# Side-chain edits to a helical minibinder against a SlyX homolog

A long, exposed helix offers a binder no deep pocket, so nonpolar side chains must be covered along its length while the polar groups between them keep access to water or find partners. The site on the target, Protein SlyX homolog, posed this problem: a stripe of aliphatic and aromatic residues, interrupted by glutamine and bordered by charges. The starting design was an 84-residue minibinder that laid two helices along it. All structures and effects on binding described here were computed, based on a model's assessment of the interface, and none was measured.

Target sequence: MTPDQRLTELEIRVAEQEKTIDELSSVLAEQWKTIDRLSKKLGALTDRFLELEEQTAPDVPVTKPPHW

Starting design: NSPGGLMREHREITRSLEQALRVEGRLIRKLQELIRRMDGLIRKFKRAGNAKNAGAYEAAARDLSELLAQLQAQAAVVRAALKV

Predicted starting complex, target first:
Amino acid sequence: MTPDQRLTELEIRVAEQEKTIDELSSVLAEQWKTIDRLSKKLGALTDRFLELEEQTAPDVPVTKPPHW
Amino acid sequence: NSPGGLMREHREITRSLEQALRVEGRLIRKLQELIRRMDGLIRKFKRAGNAKNAGAYEAAARDLSELLAQLQAQAAVVRAALKV
Repeated sequence: MTPDQRLTELEIRVAEQEKTIDELSSVLAEQWKTIDRLSKKLGALTDRFLELEEQTAPDVPVTKPPHW
Repeated sequence: NSPGGLMREHREITRSLEQALRVEGRLIRKLQELIRRMDGLIRKFKRAGNAKNAGAYEAAARDLSELLAQLQAQAAVVRAALKV
């Protein structure tokens, strides 16, 4: 392998590594956007569940926490 | 961008993706616990013959189960990216 061929091979490896980092960075950004959206949806659904639970007065003979 | 710098960036991105997976894992566990509570209430209302309340909790459980599926699918995408 000539010195020019070795330099070319290293340049290809660096470009491939940069592409991999860029792809992983894009996945990370989309991951956090999805986490934020679904976390907010989970909060909203949790609130609706707690409202439903309160309205239906469970038949379980359990003492309510003093702070409800 | 030196080879040592690219190695550092790759390691930091990988660590950040693993952190995001841990956050998702916590959300998944919370969601599974909530679904379990709803299943318990659904069974209680069905035994009591209260179809209206059982139906309301069944509708809520379907919404939560869809959210669970979305979180699990996202985690699978991230795990696949980390294996490459």

Each round edited the parent sequence, meaning the best design up to that point, and was judged against it.

## Round 1: histidine 10 to phenylalanine

For histidine 10 to phenylalanine, the predicted effect on binding was unfavorable. Binder His10 had rested against target Ile21, whereas the variant could not be placed reliably on the target and was dropped. Phenylalanine would ordinarily suit an isoleucine neighbor, so that contact did not explain the loss.

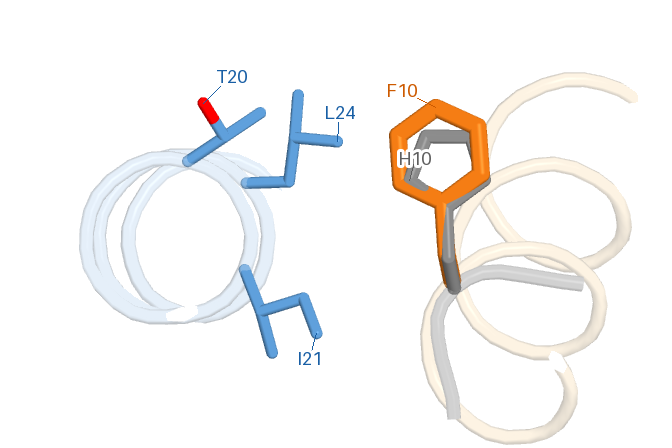
Binder histidine 10 to phenylalanine beside target Thr20, Ile21 and Leu24, with the old side chain in gray, the new one in orange and target residues in blue. Throughout, dashed lines are the polar contacts of just the one model drawn; the text follows the consensus of the predictions, so the two can differ.

## Round 2: tyrosine 57 to tryptophan

Changing tyrosine 57 to tryptophan left the binder's modelled hold about as it was. Both rings lay against target Phe49 and Leu52, but tryptophan lacked the tyrosine's hydrogen bonds to target Thr56 and the Glu53 backbone. The larger ring may have made up for them. Tyrosine was retained.

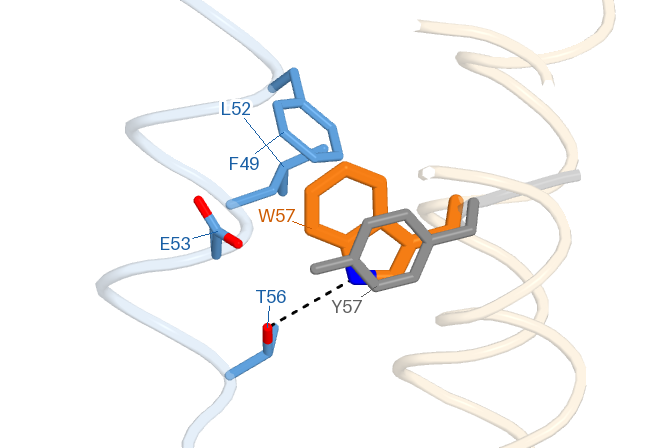
Binder tyrosine 57 to tryptophan, with target Phe49, Leu52, Glu53 and Thr56.

## Round 3: alanine 56 to tryptophan

According to the model, alanine 56 to tryptophan left binding essentially unaffected. The indole touched only target Leu52, as the methyl group had, suggesting that the added bulk found little more to cover. The edit was not kept.

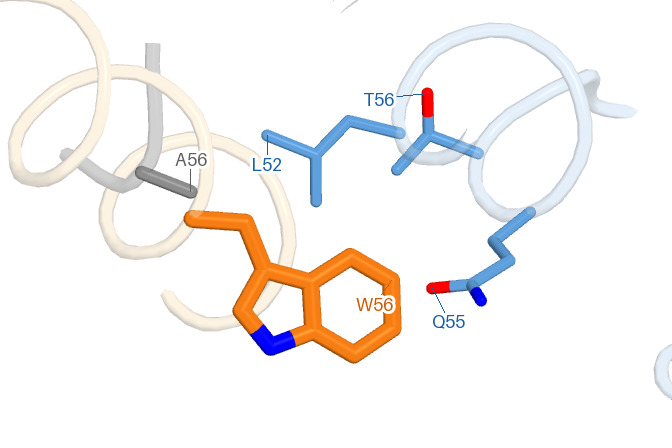
Binder alanine 56 to tryptophan, with target Leu52, Gln55 and Thr56.

## Round 4: arginine 37 to asparagine and aspartate 63 to alanine

After arginine 37 to asparagine and aspartate 63 to alanine, the binder was expected to lose affinity. Binder Arg37 had leaned on target Phe49 and formed a salt bridge with Glu53, while binder Asp63 had met target Leu45 and paired with Arg48. Both charges were removed, and no dependable complex emerged. Lost charge pairing was a plausible cause, although neither edit could be blamed individually. Both were discarded.

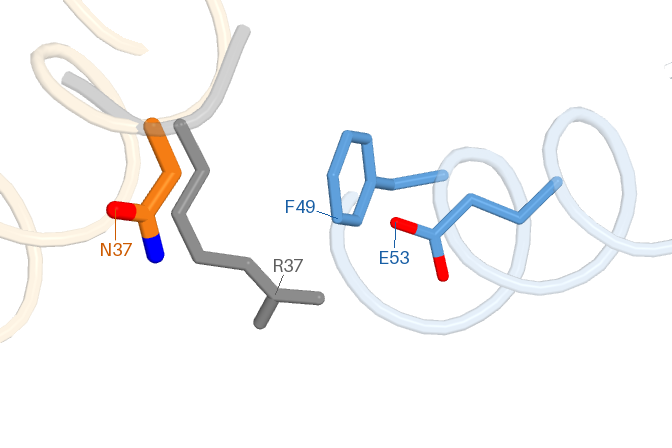
Binder arginine 37 to asparagine, with target Phe49 and Glu53.

## Round 5: aspartate 63 to asparagine

Set against the parent sequence, the aspartate 63 to asparagine variant was predicted to bind less well. Its position on the target was uncertain. Asparagine is nearly the same shape as aspartate but cannot form a salt bridge with target Arg48, which suggested that the negative charge mattered in this parent sequence. Aspartate stayed.

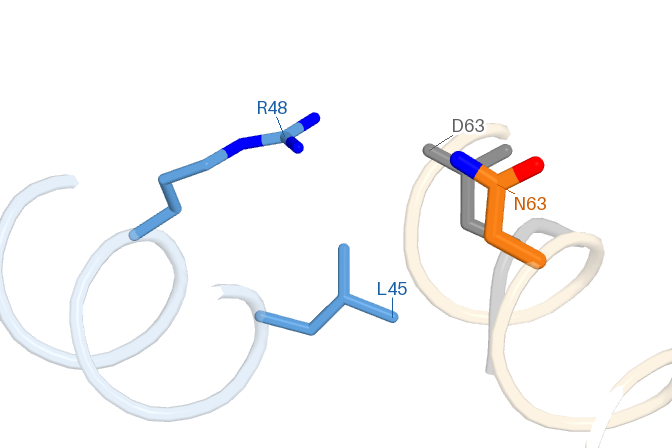
Binder aspartate 63 to asparagine, laid onto the earlier design's pose, with target Leu45 and Arg48.

## Round 6: glutamate 9 to tyrosine and aspartate 63 to tryptophan

For glutamate 9 to tyrosine together with aspartate 63 to tryptophan, the computed verdict was unfavorable. Binder Glu9 had touched target Ile21, and binder Asp63 had paired with target Arg48, but the model settled on no convincing arrangement for the variant. The result was consistent with a need for charge at position 63, though the tyrosine could also have contributed. Neither edit was kept.

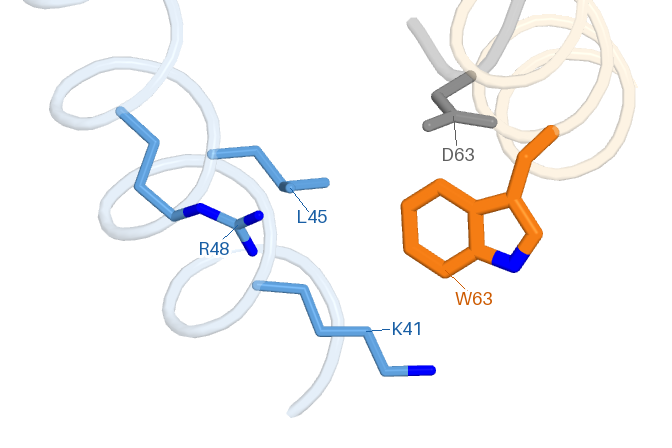
Binder aspartate 63 to tryptophan, with target Lys41, Leu45 and Arg48.

## Round 7: alanine 20 to lysine

Changing alanine 20 to lysine loosened the predicted hold on the target. Binder Ala20 had sat against target Gln31 and Trp32, and the variant had no well-defined binding mode. A long, charged side chain was probably hard to accommodate where a methyl group had fitted, and alanine remained.

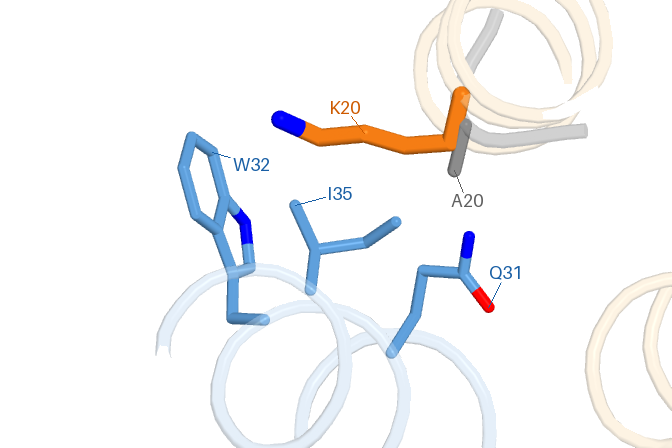
Binder alanine 20 to lysine, with target Gln31, Trp32 and Ile35.

## Round 8: glutamine 74 to serine

According to the model, glutamine 74 to serine greatly increased binding. Binder Gln74 had hydrogen-bonded to target Gln31 and touched Thr34; serine kept only the hydrogen bond. Binder Val77 now reached target Gln31, while binder Glu24 lost its hydrogen bond to that residue. The shorter side chain may have let the second helix settle closer while still supplying a polar partner. This variant became the parent sequence.

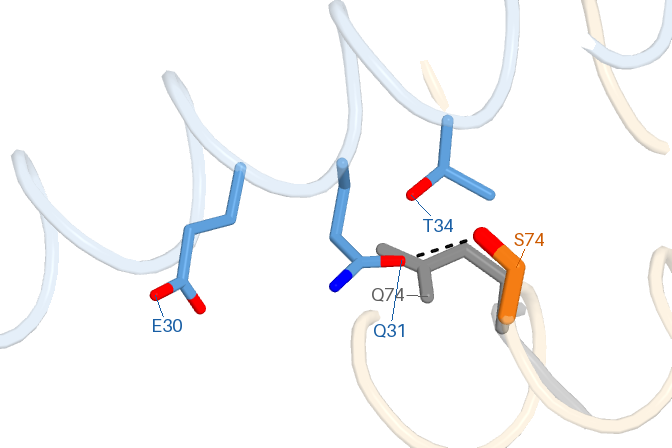
Binder glutamine 74 to serine, with target Glu30, Gln31 and Thr34.

## Round 9: alanine 56 to glutamine

After alanine 56 to glutamine, expected affinity was on a par with the parent sequence. Either side chain contacted target Leu52. Together with the earlier tryptophan, this suggested a position fairly indifferent to size and polarity. Alanine was retained.

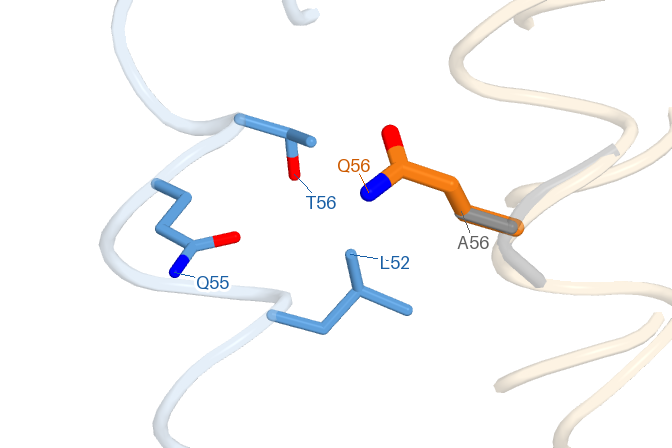
Binder alanine 56 to glutamine, with target Leu52, Gln55 and Thr56.

## Round 10: leucine 71 to threonine

Compared with the parent sequence, the leucine 71 to threonine variant was practically indistinguishable in predicted binding. Threonine preserved the contact with target Leu38. Elsewhere, hydrogen bonds appeared from binder Glu24 and the Ser74 backbone to target Gln31, and from binder Gln70 to target Arg37, while binder Leu27, Gln70 and Val77 lost some packing. These changes may have offset each other, and leucine stayed.

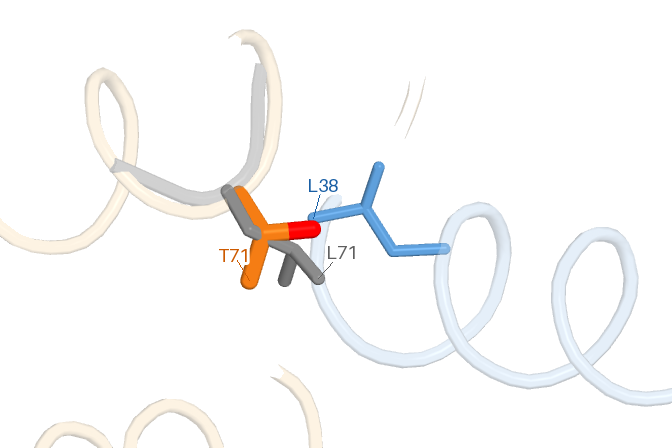
Binder leucine 71 to threonine, with target Leu38.

## Round 11: methionine 38 to alanine

For methionine 38 to alanine, the predicted effect on binding was favorable. Alanine still touched target Phe49, although contacts disappeared between binder Leu17 and target Leu24, and between binder Lys44 and target Pro61. The contacts alone did not explain the gain; possibly a methyl group accommodated the ring without the cost of ordering a flexible methionine. The edit was carried forward.

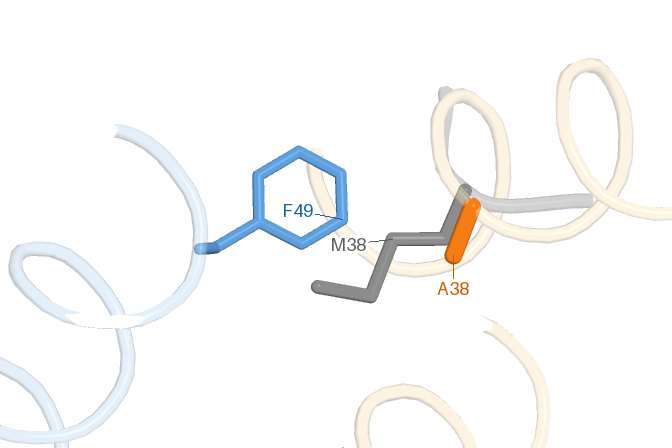
Binder methionine 38 to alanine, with target Phe49.

## Round 12: leucine 41 to histidine and valine 78 to threonine

Together, leucine 41 to histidine and valine 78 to threonine tightened the modelled hold. Binder Leu41 had only grazed target Glu53 and Val60, whereas histidine lay against Glu53 and hydrogen-bonded to it. Binder Thr78 replaced valine's packing against target Gln31 with a hydrogen bond. Each edit thus gave a polar target residue a polar partner, a plausible benefit that could not be apportioned between them.

Elsewhere, binder Ile13 gained contact with target Ser25 and Leu28, and binder Ser16 hydrogen-bonded to target Trp32. Binder Phe45 and Asn53 gave up contacts in the target's Asp59–Val60 segment. Both edits entered the parent sequence.

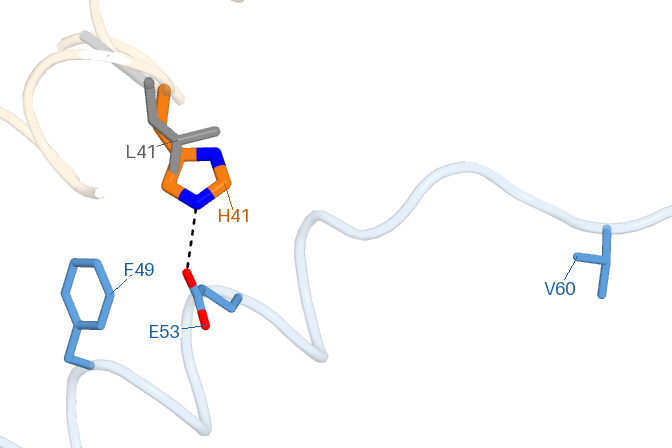
Binder leucine 41 to histidine, with target Phe49, Glu53 and Val60.

## Round 13: leucine 64 to tyrosine

In the model, leucine 64 to tyrosine made little difference to binding. Tyrosine kept the contact with target Leu45, hydrogen-bonded to its backbone and reached target Phe49. Why these additions brought no benefit was unclear, and the edit was set aside.

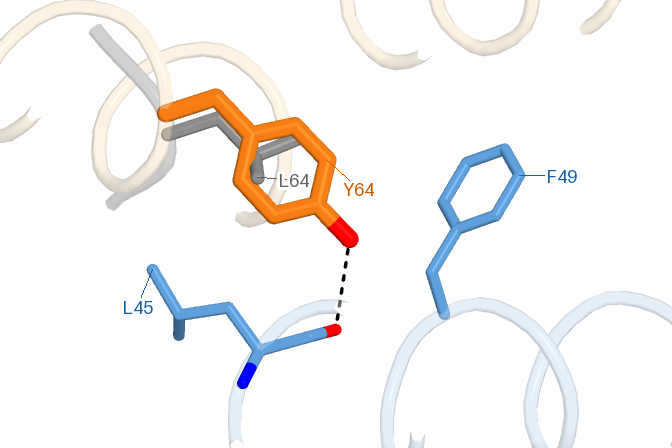
Binder leucine 64 to tyrosine, with target Leu45 and Phe49.

## Round 14: leucine 67 to isoleucine

After leucine 67 to isoleucine, the binder was expected to roughly match the parent sequence in affinity. Leucine had spanned target Leu38, Lys41, Leu42 and Leu45, while its isomer reached only Leu38 and Lys41. A new hydrogen bond from binder Gln70 to target Arg37 may have compensated. Leucine was retained.

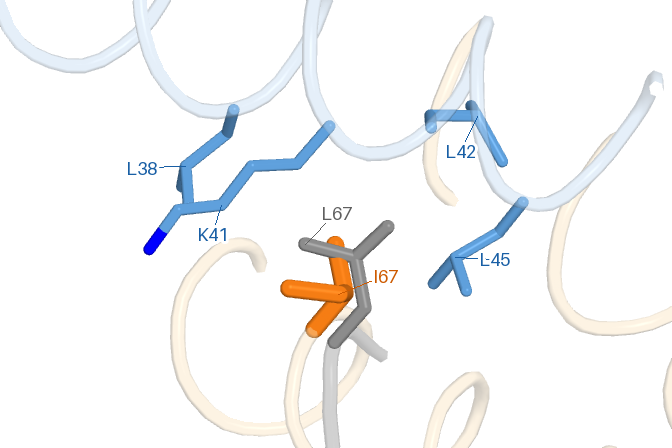
Binder leucine 67 to isoleucine, with target Leu38, Lys41, Leu42 and Leu45.

## Round 15: histidine 10 to isoleucine and alanine 20 to phenylalanine

Set against the parent sequence, the variant combining histidine 10 to isoleucine and alanine 20 to phenylalanine was inferior in computed binding. Binder Ile10 added target Gln17 and Thr20 to the existing Ile21 contact, and binder Phe20 added target Gln31 and Ile35 to Trp32. Binder Leu6, Met7 and Leu27 also gained packing.

However, binder Ser16 and Gln19 lost their interactions with target Trp32, and binder Ile13 left target Leu28. The phenyl ring may have disturbed the fit around the tryptophan, but its effect was not isolated. Both edits were dropped.

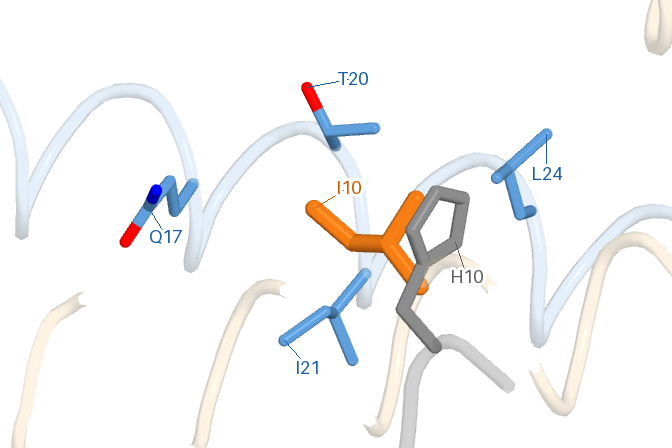
Binder histidine 10 to isoleucine, with target Gln17, Thr20, Ile21 and Leu24.

## Round 16: leucine 6 to phenylalanine

For leucine 6 to phenylalanine, the computed verdict was neutral. The ring kept leucine's contact with target Ile21 and exchanged target Glu18 for Gln17 and Thr20. Binder Ile13 also took over from His10 against target Ile21. Packing appeared to be redistributed without improving, and leucine stayed.

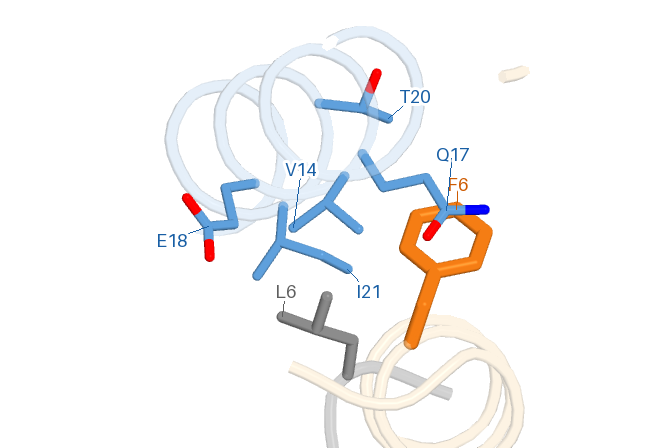
Binder leucine 6 to phenylalanine, with target Val14, Gln17, Glu18, Thr20 and Ile21.

## Round 17: leucine 34 to phenylalanine

Changing leucine 34 to phenylalanine left the predicted hold much as it was. Both residues met target Thr46 and Phe49, and the ring also reached Leu50. Binder Ala60 and Leu64 gained contact with target Phe49 as well. Leucine may already have covered this patch adequately, and the edit was not adopted.

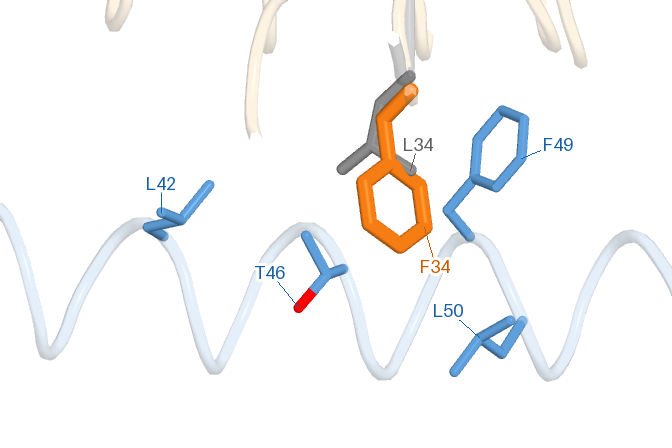
Binder leucine 34 to phenylalanine, with target Leu42, Thr46, Phe49 and Leu50.

## The resulting design

The best design overall came from round 12 and was predicted to bind far better than the start. It carried glutamine 74 to serine, methionine 38 to alanine, leucine 41 to histidine and valine 78 to threonine, and its interface was modelled with confidence.

Final design: NSPGGLMREHREITRSLEQALRVEGRLIRKLQELIRRADGHIRKFKRAGNAKNAGAYEAAARDLSELLAQLQASAAVTRAALKV

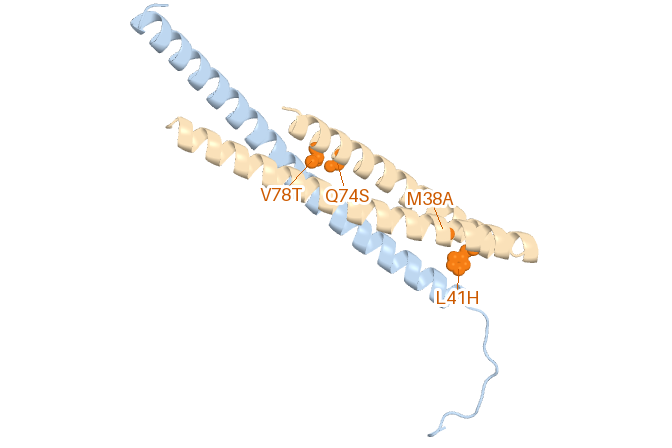
The whole final complex, with the target in pale blue, the binder in pale orange and side chains that differ from the start as orange spheres.

## What this target wants from a binder

The predictions favored a nonpolar seam with well-placed polar partners. In the final model, binder Ile13, Leu17, Leu27, Leu31, Leu64, Leu67 and Leu71 covered the target's leucines, while binder Leu34 and Tyr57 met target Phe49. Near target Gln31, the preference was for a short hydroxyl side chain at binder position 74, and against target Phe49 it was for alanine over methionine at position 38. Binder His41 and Thr78, hydrogen-bonding to target Glu53 and Gln31 respectively, were favored as a pair.

The predictions also favored keeping binder His10, a small residue at position 20 beside target Trp32, and a negative charge at position 63. That charge was tested only in the starting design, and its salt bridge was absent from the final model. Binder Arg37 retained its salt bridge to target Glu53 but was never edited alone. The changes to avoid were phenylalanine at binder position 10, lysine and perhaps other large residues at 20, and neutral replacements at 63. Larger aromatic side chains at binder positions 6, 34, 56, 57 and 64 were tolerated but brought no predicted gain, even where they touched more of the target.